# Fitting a nanobody to a YARHG domain

The site on this YARHG domain-containing protein from Fibrobacter poses a problem of mixed chemistry. Hydrophobic side chains and an exposed glycine lie among lysines, an arginine and a glutamate, on a helical surface bordered by loops. A binder has to cover the nonpolar parts while accommodating the charges around them.

Target sequence: MLEKLSTVELSYEDLKSYSKDEKRILRNAIFAKHGYIFKSEDLKNYFGQFAWYAPKYSDINDQLNPIEKRNVGVLKILEE

Starting nanobody: QVQLQESGGGLVQAGGSLRLSCAVSGITFDILLFYWYRQAPGKQRELVAIITNDGLTKYADSAKGRFTISRDNTKNTVYLQMDNLKPEDTAVYYCNADTGTGDYWGQGTQVTVSS

Folding the sequences together gives this model.
Amino acid sequence: MLEKLSTVELSYEDLKSYSKDEKRILRNAIFAKHGYIFKSEDLKNYFGQFAWYAPKYSDINDQLNPIEKRNVGVLKILEE
Amino acid sequence: QVQLQESGGGLVQAGGSLRLSCAVSGITFDILLFYWYRQAPGKQRELVAIITNDGLTKYADSAKGRFTISRDNTKNTVYLQMDNLKPEDTAVYYCNADTGTGDYWGQGTQVTVSS
């Protein structure tokens, strides 16, 4: 899944089985892949347990590719 | 400085229509989502509609079938077409521009629907 968040335009069918909380984690994993420094303690703790997460930047908006931007939008809509 | 300017509010009779606009200036990166919210006096602010950068939409139950959200990415502008307006639609309407890691709010525009 982590690779697909950056390489595949995810559909409603791909995502409908995830809970609201799981969708929130998937969306924030896109930011974590780019080294985003999370403000919230729960996201810091969750992603901090993974060796691949290397917090480095306070702003990553210029680093998202078009697929990632779309997937953020789809996940946000489905979390609402 | 990022600025959001809502327009198109006003007084309208029940059954009428209004088109709200919200233009974003001072931003150098993509707006991933736009939201419309509304807040009536003495009530909590409620979501009305969402649109993604590629045009996917979601509506609150109270807006479905009457309101249409759209956006023009070349102008960084979001619209809310409001048809068949009812007195219960009376509220201040706010736009929100979401960049993924943060968001920006407009000052709001008053919509008043008379019976």
């Amino acid at each position: 899944m982590l690779e697909k968040l950056s390489t595949v335009e995810l559909s409603y069918e791909d995502l409908k089985s995830y809970s609201k909380d799981e969708k929130r984690i998937l969306r924030n994993a896109i930011f974590a892949k780019h080294g985003y420094i999370f403000k919230s303690e729960d996201l810091k703790n969750y992603f901090g347990q993974f060796a691949w997460y290397a917090p480095k930047y306070s702003d990553i908006n210029d680093q998202l590719n078009p697929i990632e931007k779309r997937n953020v939008g789809v996940l946000k809509i489905l979390e609402e | 400085q990022v600025q959001l300017q809502e327009s198109g509010g006003g007084l309208v009779q029940a059954g009428g229509s209004l088109r709200l606009s919200c233009a974003v200036s001072g931003i150098t990166f993509d707006i991933l989502l736009f939201y419309w919210y509304r807040q009536a006096p003495g009530k909590q602010r409620e979501l009305v509609a969402i649109i993604t950068n590629d045009g996917l939409t979601k509506y609150a139950d109270s807006a479905k079938g009457r309101f249409t959200i759209s956006r023009d990415n070349t102008k960084n502008t979001v619209y809310l077409q409001m048809d068949n307006l009812k007195p219960e639609d009376t509220a201040v309407y706010y736009c929100n521009a979401d960049t993924g890691t943060g968001d920006y709010w407009g000052q709001g525009t008053q919509v008043t629907v008379s019976s």

Numbering is sequential along each chain, not by an antibody scheme. All structures and binding changes here are computational predictions, not experimental observations.

The nanobody's CDR1 initially meets target Asn61, Lys69, Val72, Gly73 and Lys76, while CDR2 reaches Arg70, Gly73, Ile77 and Glu80. In CDR3, Asp98 pairs with target Lys76, and Thr101 rests against target Phe31, Tyr36 and Ile60 while hydrogen-bonding to Asn61. Each step mutates the nanobody and is compared with the parent, the best design so far.

## Step 1: Leu32→Ile

Leu32 in CDR1 lies against target Lys69 and Val72. With isoleucine here, the nanobody is predicted to bind more tightly, and it becomes the parent. Ile32 has the same partners, so the contacts do not explain the gain. Branching closer to the backbone may fit this patch better or steady the loop.

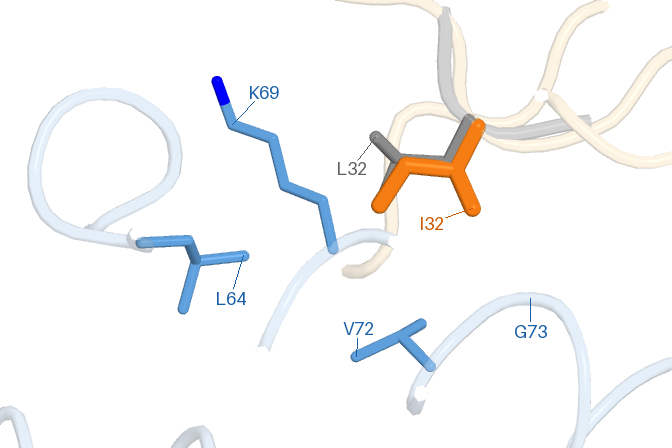
Leu32→Ile near target Lys69 and Val72, with the old side chain gray, the new one orange and target residues blue. Only one of the repeated predictions is pictured each time, with dashes for its possible hydrogen bonds; the text goes by what most predictions agree on, which may be fewer bonds.

## Step 2: Tyr35→Lys/Gly102→Thr

Tyr35 grazes target Lys76 and Glu80, and Gly102 in CDR3 has no lasting contact. The pair leaves predicted binding about the same, so the parent stays. Lys35 forms a salt bridge with target Glu80, and Thr102 brushes Asn61. Binder Leu47 and Asp98 gain packing against Glu80 and Lys76 respectively, while binder Asp54 loses its packing against Arg70. These changes may cancel, or the new salt bridge may barely repay the cost of shedding water.

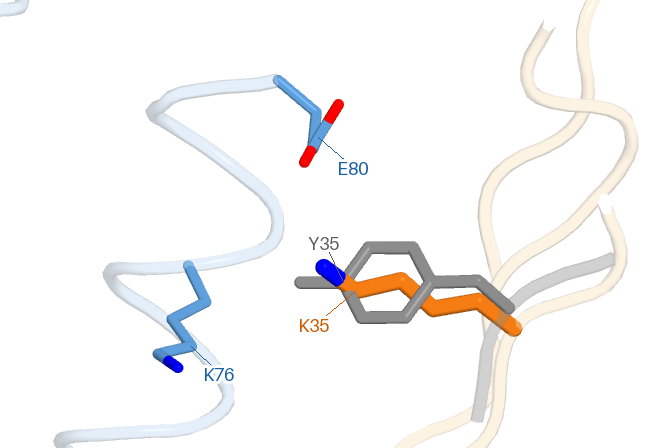
Tyr35→Lys beside target Lys76 and Glu80.

## Step 3: Phe29→Leu/Thr52→Val

Phe29 in CDR1 rests on target Asn61, and Thr52 in CDR2 on Gly73 and Ile77. This variant ranks far worse and is dropped.

Both replacements keep those partners, but the hydrogen bonds rearrange. Binder Thr99 and Thr101 lose their original bonds to target Asn61, which now bonds to the backbone at binder positions 30 and 99, while Thr101 turns to target Asp59. That disturbance may be the cost, though it cannot be assigned to either the lost ring or the lost hydroxyl.

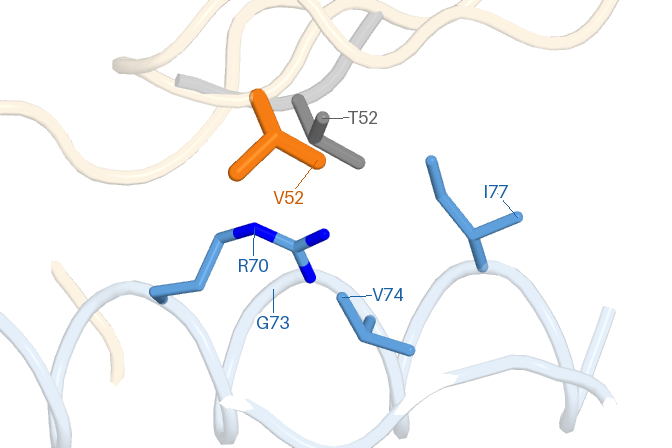
Thr52→Val among target Arg70, Gly73, Val74 and Ile77.

## Step 4: Leu33→Ile

Leu33 in CDR1 covers target Gly73 and Lys76. The isoleucine variant is predicted to bind far more weakly and is discarded. It cannot be placed reliably on the target, so its contacts are unknown. A glycine lets a neighboring side chain approach the helix closely, and leucine's shape may suit that space in a way its isomer's does not.

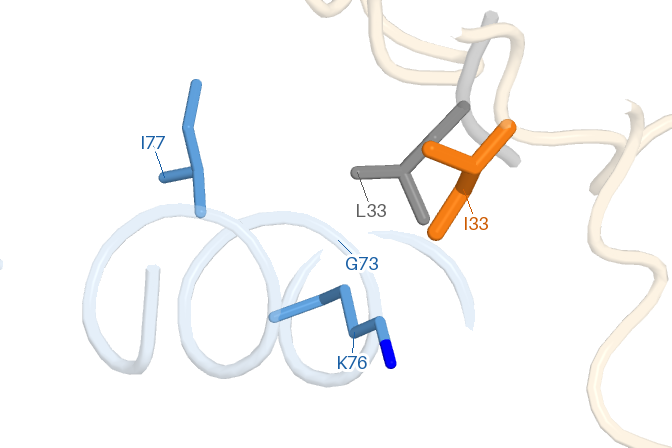
Leu33→Ile with target Gly73, Lys76 and Ile77.

## Step 5: Ile32→Leu/Gly100→Arg

Ile32 contacts target Lys69 and Val72, while Gly100 in CDR3 lightly touches Phe31 and Val72. Together the mutations are predicted to impair binding severely, and the parent is retained. No trustworthy binding arrangement emerges. Reverting position 32 presumably gives back the earlier gain, but the starting design does dock with leucine there. Suspicion therefore falls on arginine, which may be too bulky and charged for this nonpolar spot.

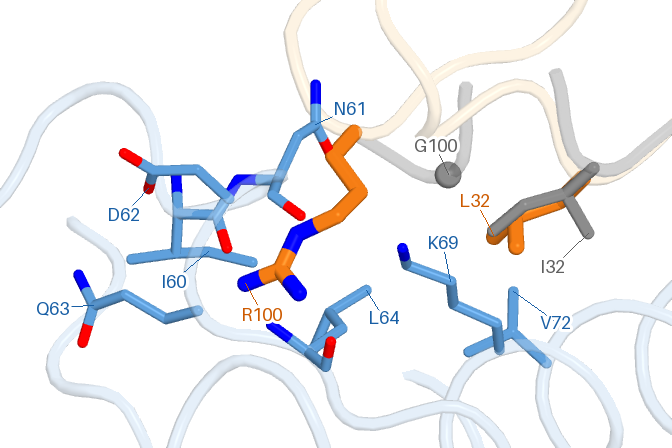
Ile32→Leu/Gly100→Arg laid onto the parent's pose, near target Ile60, Asn61, Lys69 and Val72.

## Step 6: Asp98→His

Asp98 in CDR3 makes a salt bridge with target Lys76. Histidine ranks about level with it and is not adopted. His98 packs against the lysine instead, and new hydrogen bonds link binder Tyr35 to target Glu80 and the binder's Thr101 backbone to Asn61. Either these compensate or the salt bridge contributes little.

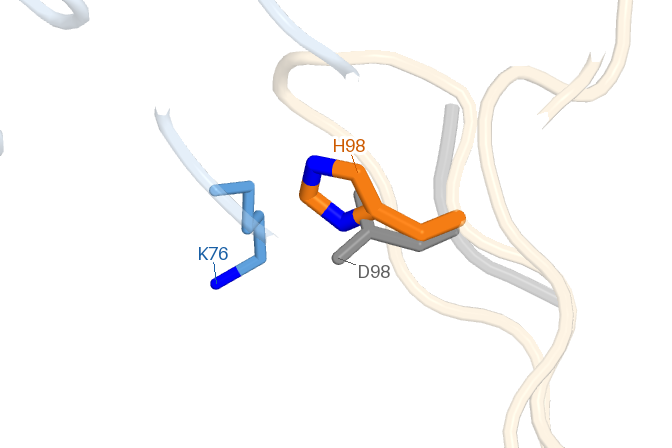
Asp98→His next to target Lys76.

## Step 7: Phe29→Asp/Ile32→Asp

Phe29 leans on target Asn61, and Ile32 on Lys69 and Val72. The double aspartate is predicted to bind much more weakly and is set aside. Its position on the target is uncertain. Two hydrophobic contacts have given way to small carboxylates that are costly to bury, which probably outweighs any attraction to Lys69, although their separate effects are unknown.

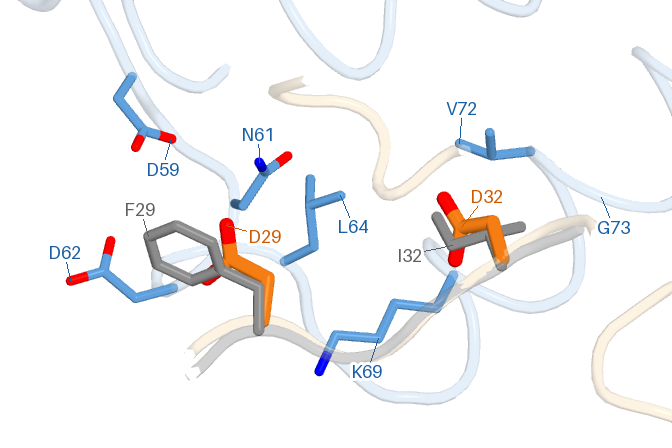
Phe29→Asp/Ile32→Asp laid onto the parent's pose, near target Asp59, Asn61, Asp62, Lys69 and Val72.

## Step 8: Asp103→Glu

Asp103 in CDR3 makes no sustained contact with the target. Lengthening it has essentially no predicted effect, and the parent is unchanged. Glu103 also stays clear of the target, so the same charge on a longer arm seems to matter little here.

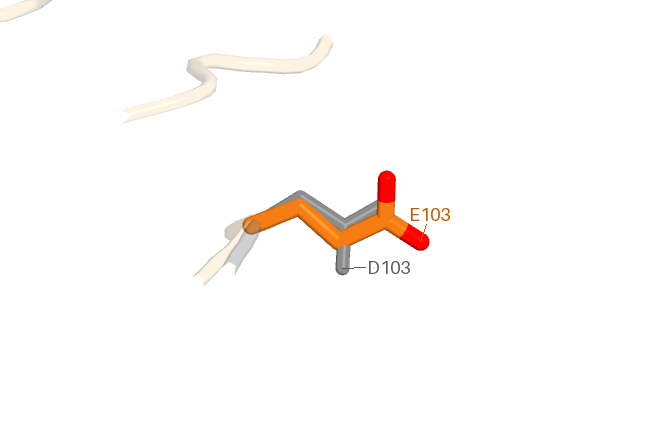
Asp103→Glu, with no target residue close enough to be drawn.

## Step 9: Asp30→Glu/Tyr35→His

Asp30 in CDR1 both packs and forms a salt bridge with target Lys69, while Tyr35 skims Lys76 and Glu80. The combination ranks worse and is not kept. Glu30 retains the packing without the salt bridge, and His35 has no persistent target contact. From this step alone, either loss could be responsible.

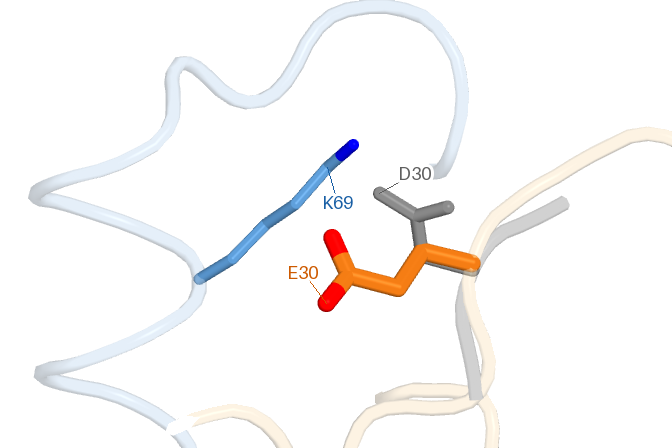
Asp30→Glu beside target Lys69.

## Step 10: Asp30→Glu

Here only Asp30, the salt-bridge partner of target Lys69, changes. Predicted binding is about the same, and the parent keeps its aspartate. Glu30 again packs on the lysine without bridging to it. The bridge thus looks dispensable, which points to His35, alone or together with Glu30, as the source of the previous loss.

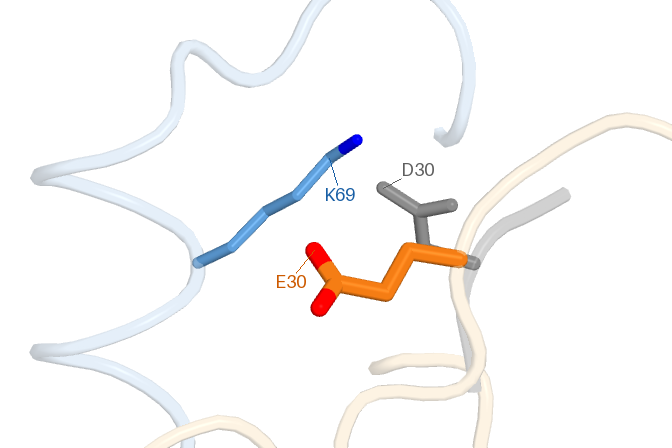
Asp30→Glu as a single mutation, with target Lys69.

## Step 11: Thr57→Leu

Thr57 in CDR2 makes only glancing contact with target Ile77. The leucine variant ranks alongside the parent and does not replace it. Leu57 is just as peripheral, so its extra hydrophobic surface probably goes unburied.

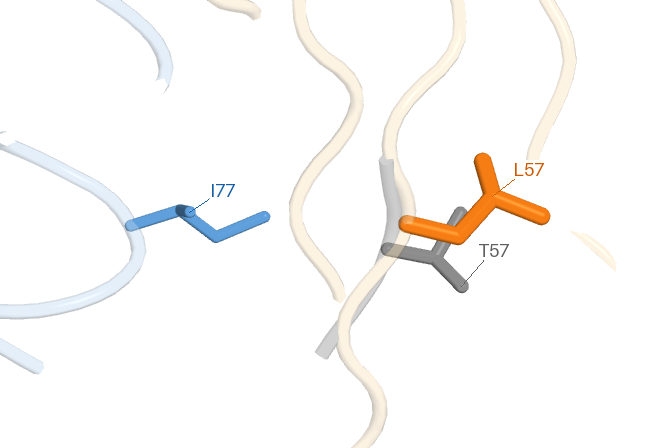
Thr57→Leu near target Ile77.

## Step 12: Phe29→Tyr/Asp30→Pro

Phe29 sits against target Asn61, and Asp30 pairs with Lys69. These mutations are predicted to impair binding and are left behind. Tyr29 keeps the packing and adds a hydrogen bond to Asn61, while Pro30 scarcely reaches Lys69. Since Glu30 manages without the salt bridge, lost packing, lost charge or proline's backbone constraint are likelier causes. A cost from tyrosine cannot be excluded.

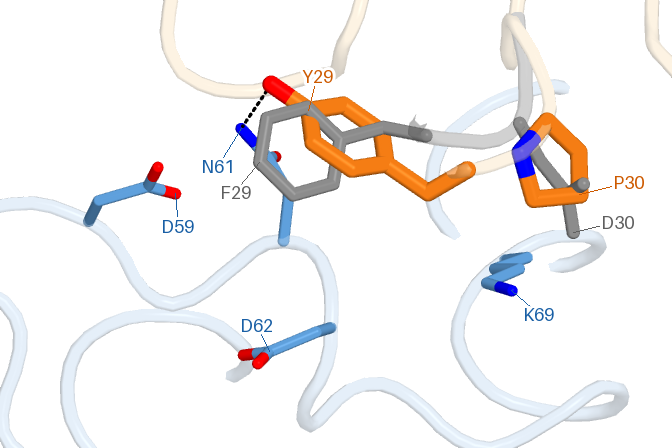
Phe29→Tyr/Asp30→Pro with target Asp59, Asn61, Asp62 and Lys69.

## Step 13: Tyr35→Glu/Thr99→Val

Tyr35 lies at the fringe of target Lys76 and Glu80, and Thr99 in CDR3 hydrogen-bonds to Asn61. The variant is predicted to bind more weakly, so the parent stands. Glu35 brings a negative charge close to target Glu80, and Val99, lacking a hydroxyl, only packs on Asn61. Repulsion and the missing hydrogen bond could both contribute.

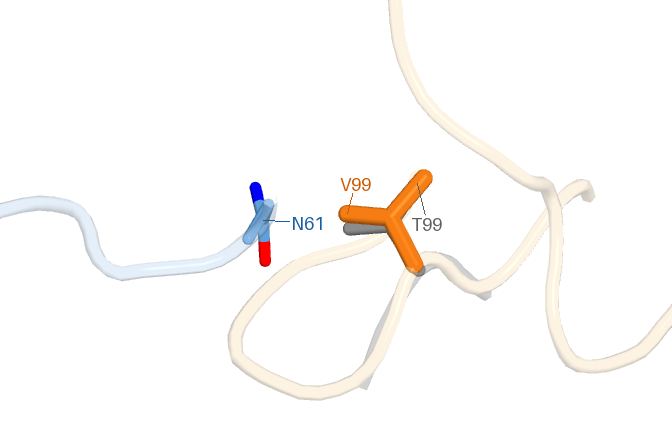
Thr99→Val beside target Asn61.

## Step 14: Leu33→Gly/Asn53→Phe

Leu33 lies over target Gly73 and Lys76, while Asn53 in CDR2 just reaches Lys69 and Arg70. The result ranks far worse and is not carried forward. No dependable complex is predicted. Removing the leucine side chain plausibly leaves a hole over the helix, consistent with this position's sensitivity to isoleucine, but the bulky Phe53 may also interfere.

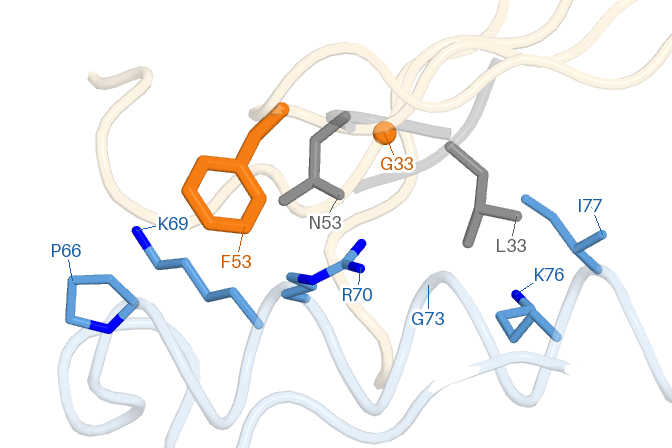
Leu33→Gly/Asn53→Phe with target Lys69, Arg70, Gly73, Lys76 and Ile77.

## Step 15: Gly102→Thr/Asp103→Glu

Neither Gly102 nor Asp103 keeps a regular contact with the target. Changing both is predicted to improve binding, and this design becomes the parent.

Thr102 only brushes target Asn61, Glu103 remains out of contact, and binder Asp98 loses its salt bridge with Lys76, so the contacts offer no explanation. Replacing a flexible glycine might help organize CDR3. However, Glu103 alone and Thr102 with Lys35 are both neutral, so the credit belongs to the pair.

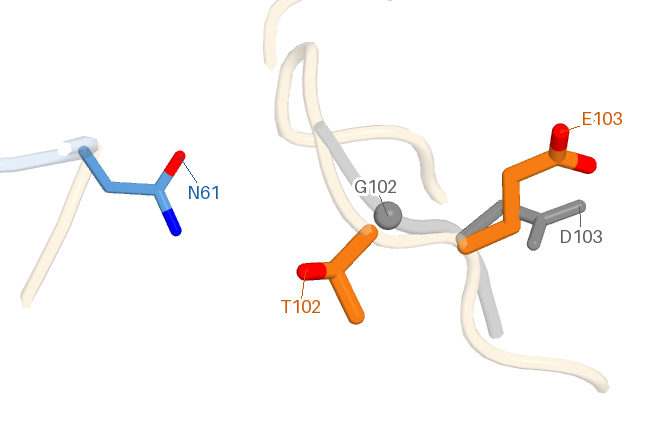
Gly102→Thr/Asp103→Glu near target Asn61.

## Step 16: Asn53→Tyr/Thr99→Ile

Asn53 lightly contacts target Lys69 and Arg70, and Thr99 hydrogen-bonds to Asn61. Against the new parent this variant ranks worse, and it is dropped. Tyr53 finds no stable partner, and Ile99 bonds to Asn61 through its backbone. Binder Phe29 gains packing against target Asp59 and Asp62. As with Val99, losing the hydroxyl may matter, but neither replacement is tested alone.

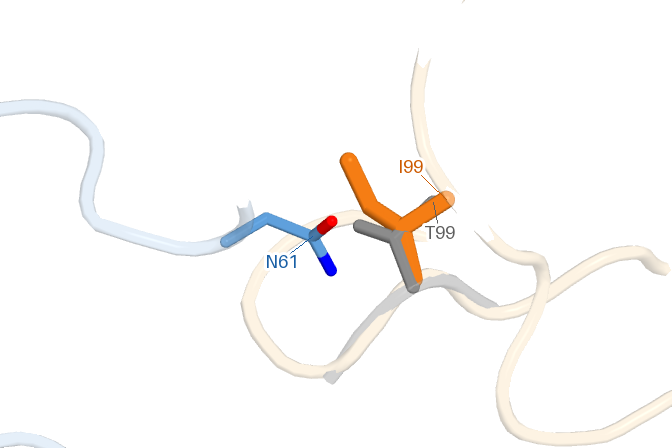
Thr99→Ile next to target Asn61.

## What this target wants from a binder

The best design carries Leu32→Ile/Gly102→Thr/Asp103→Glu. It ranks far better than the start, and its predicted interface is moderately confident.

Final nanobody: QVQLQESGGGLVQAGGSLRLSCAVSGITFDIILFYWYRQAPGKQRELVAIITNDGLTKYADSAKGRFTISRDNTKNTVYLQMDNLKPEDTAVYYCNADTGTTEYWGQGTQVTVSS

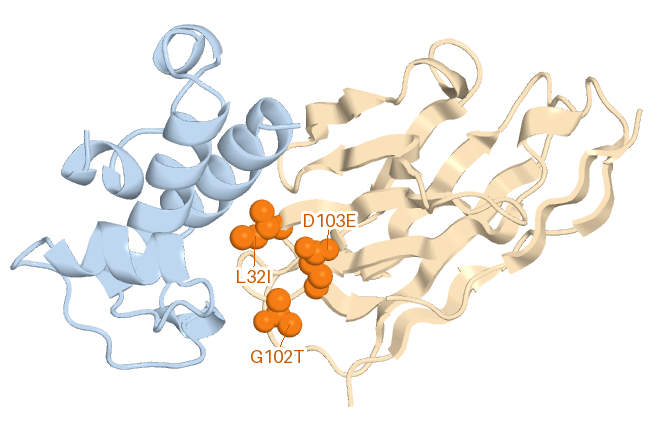
The final complex, with the target pale blue, the binder pale orange and side chains that differ from the start as orange spheres.

The predictions favor precisely shaped hydrophobic side chains in CDR1: isoleucine at 32 against target Lys69 and Val72, and leucine at 33 over Gly73 and Lys76. Swapping either for its isomer ranks worse, especially at 33. In CDR2, binder Ile50, Thr52, Leu56 and Lys58 surround target Ile77, Lys58 bonds to the Glu80 backbone, and Asp54 pairs with Arg70. Of these, only Thr52 is varied, and never alone.

Around target Asn61, the predictions favor keeping the binder's Phe29 ring and the hydroxyls of Thr99 and Thr101, the latter also nestling against target Phe31, Tyr36 and Ile60. The evidence here comes from contacts and paired mutations. Further along CDR3, Thr102 and Glu103 are favored together.

Individual salt bridges appear less important, since those from binder positions 30 and 98 can each go without a predicted penalty. The changes to avoid, though seen only in pairs, are acids at 29, 32 or 35, proline at 30, histidine at 35, glycine at 33, aromatics at 53 and arginine at 100.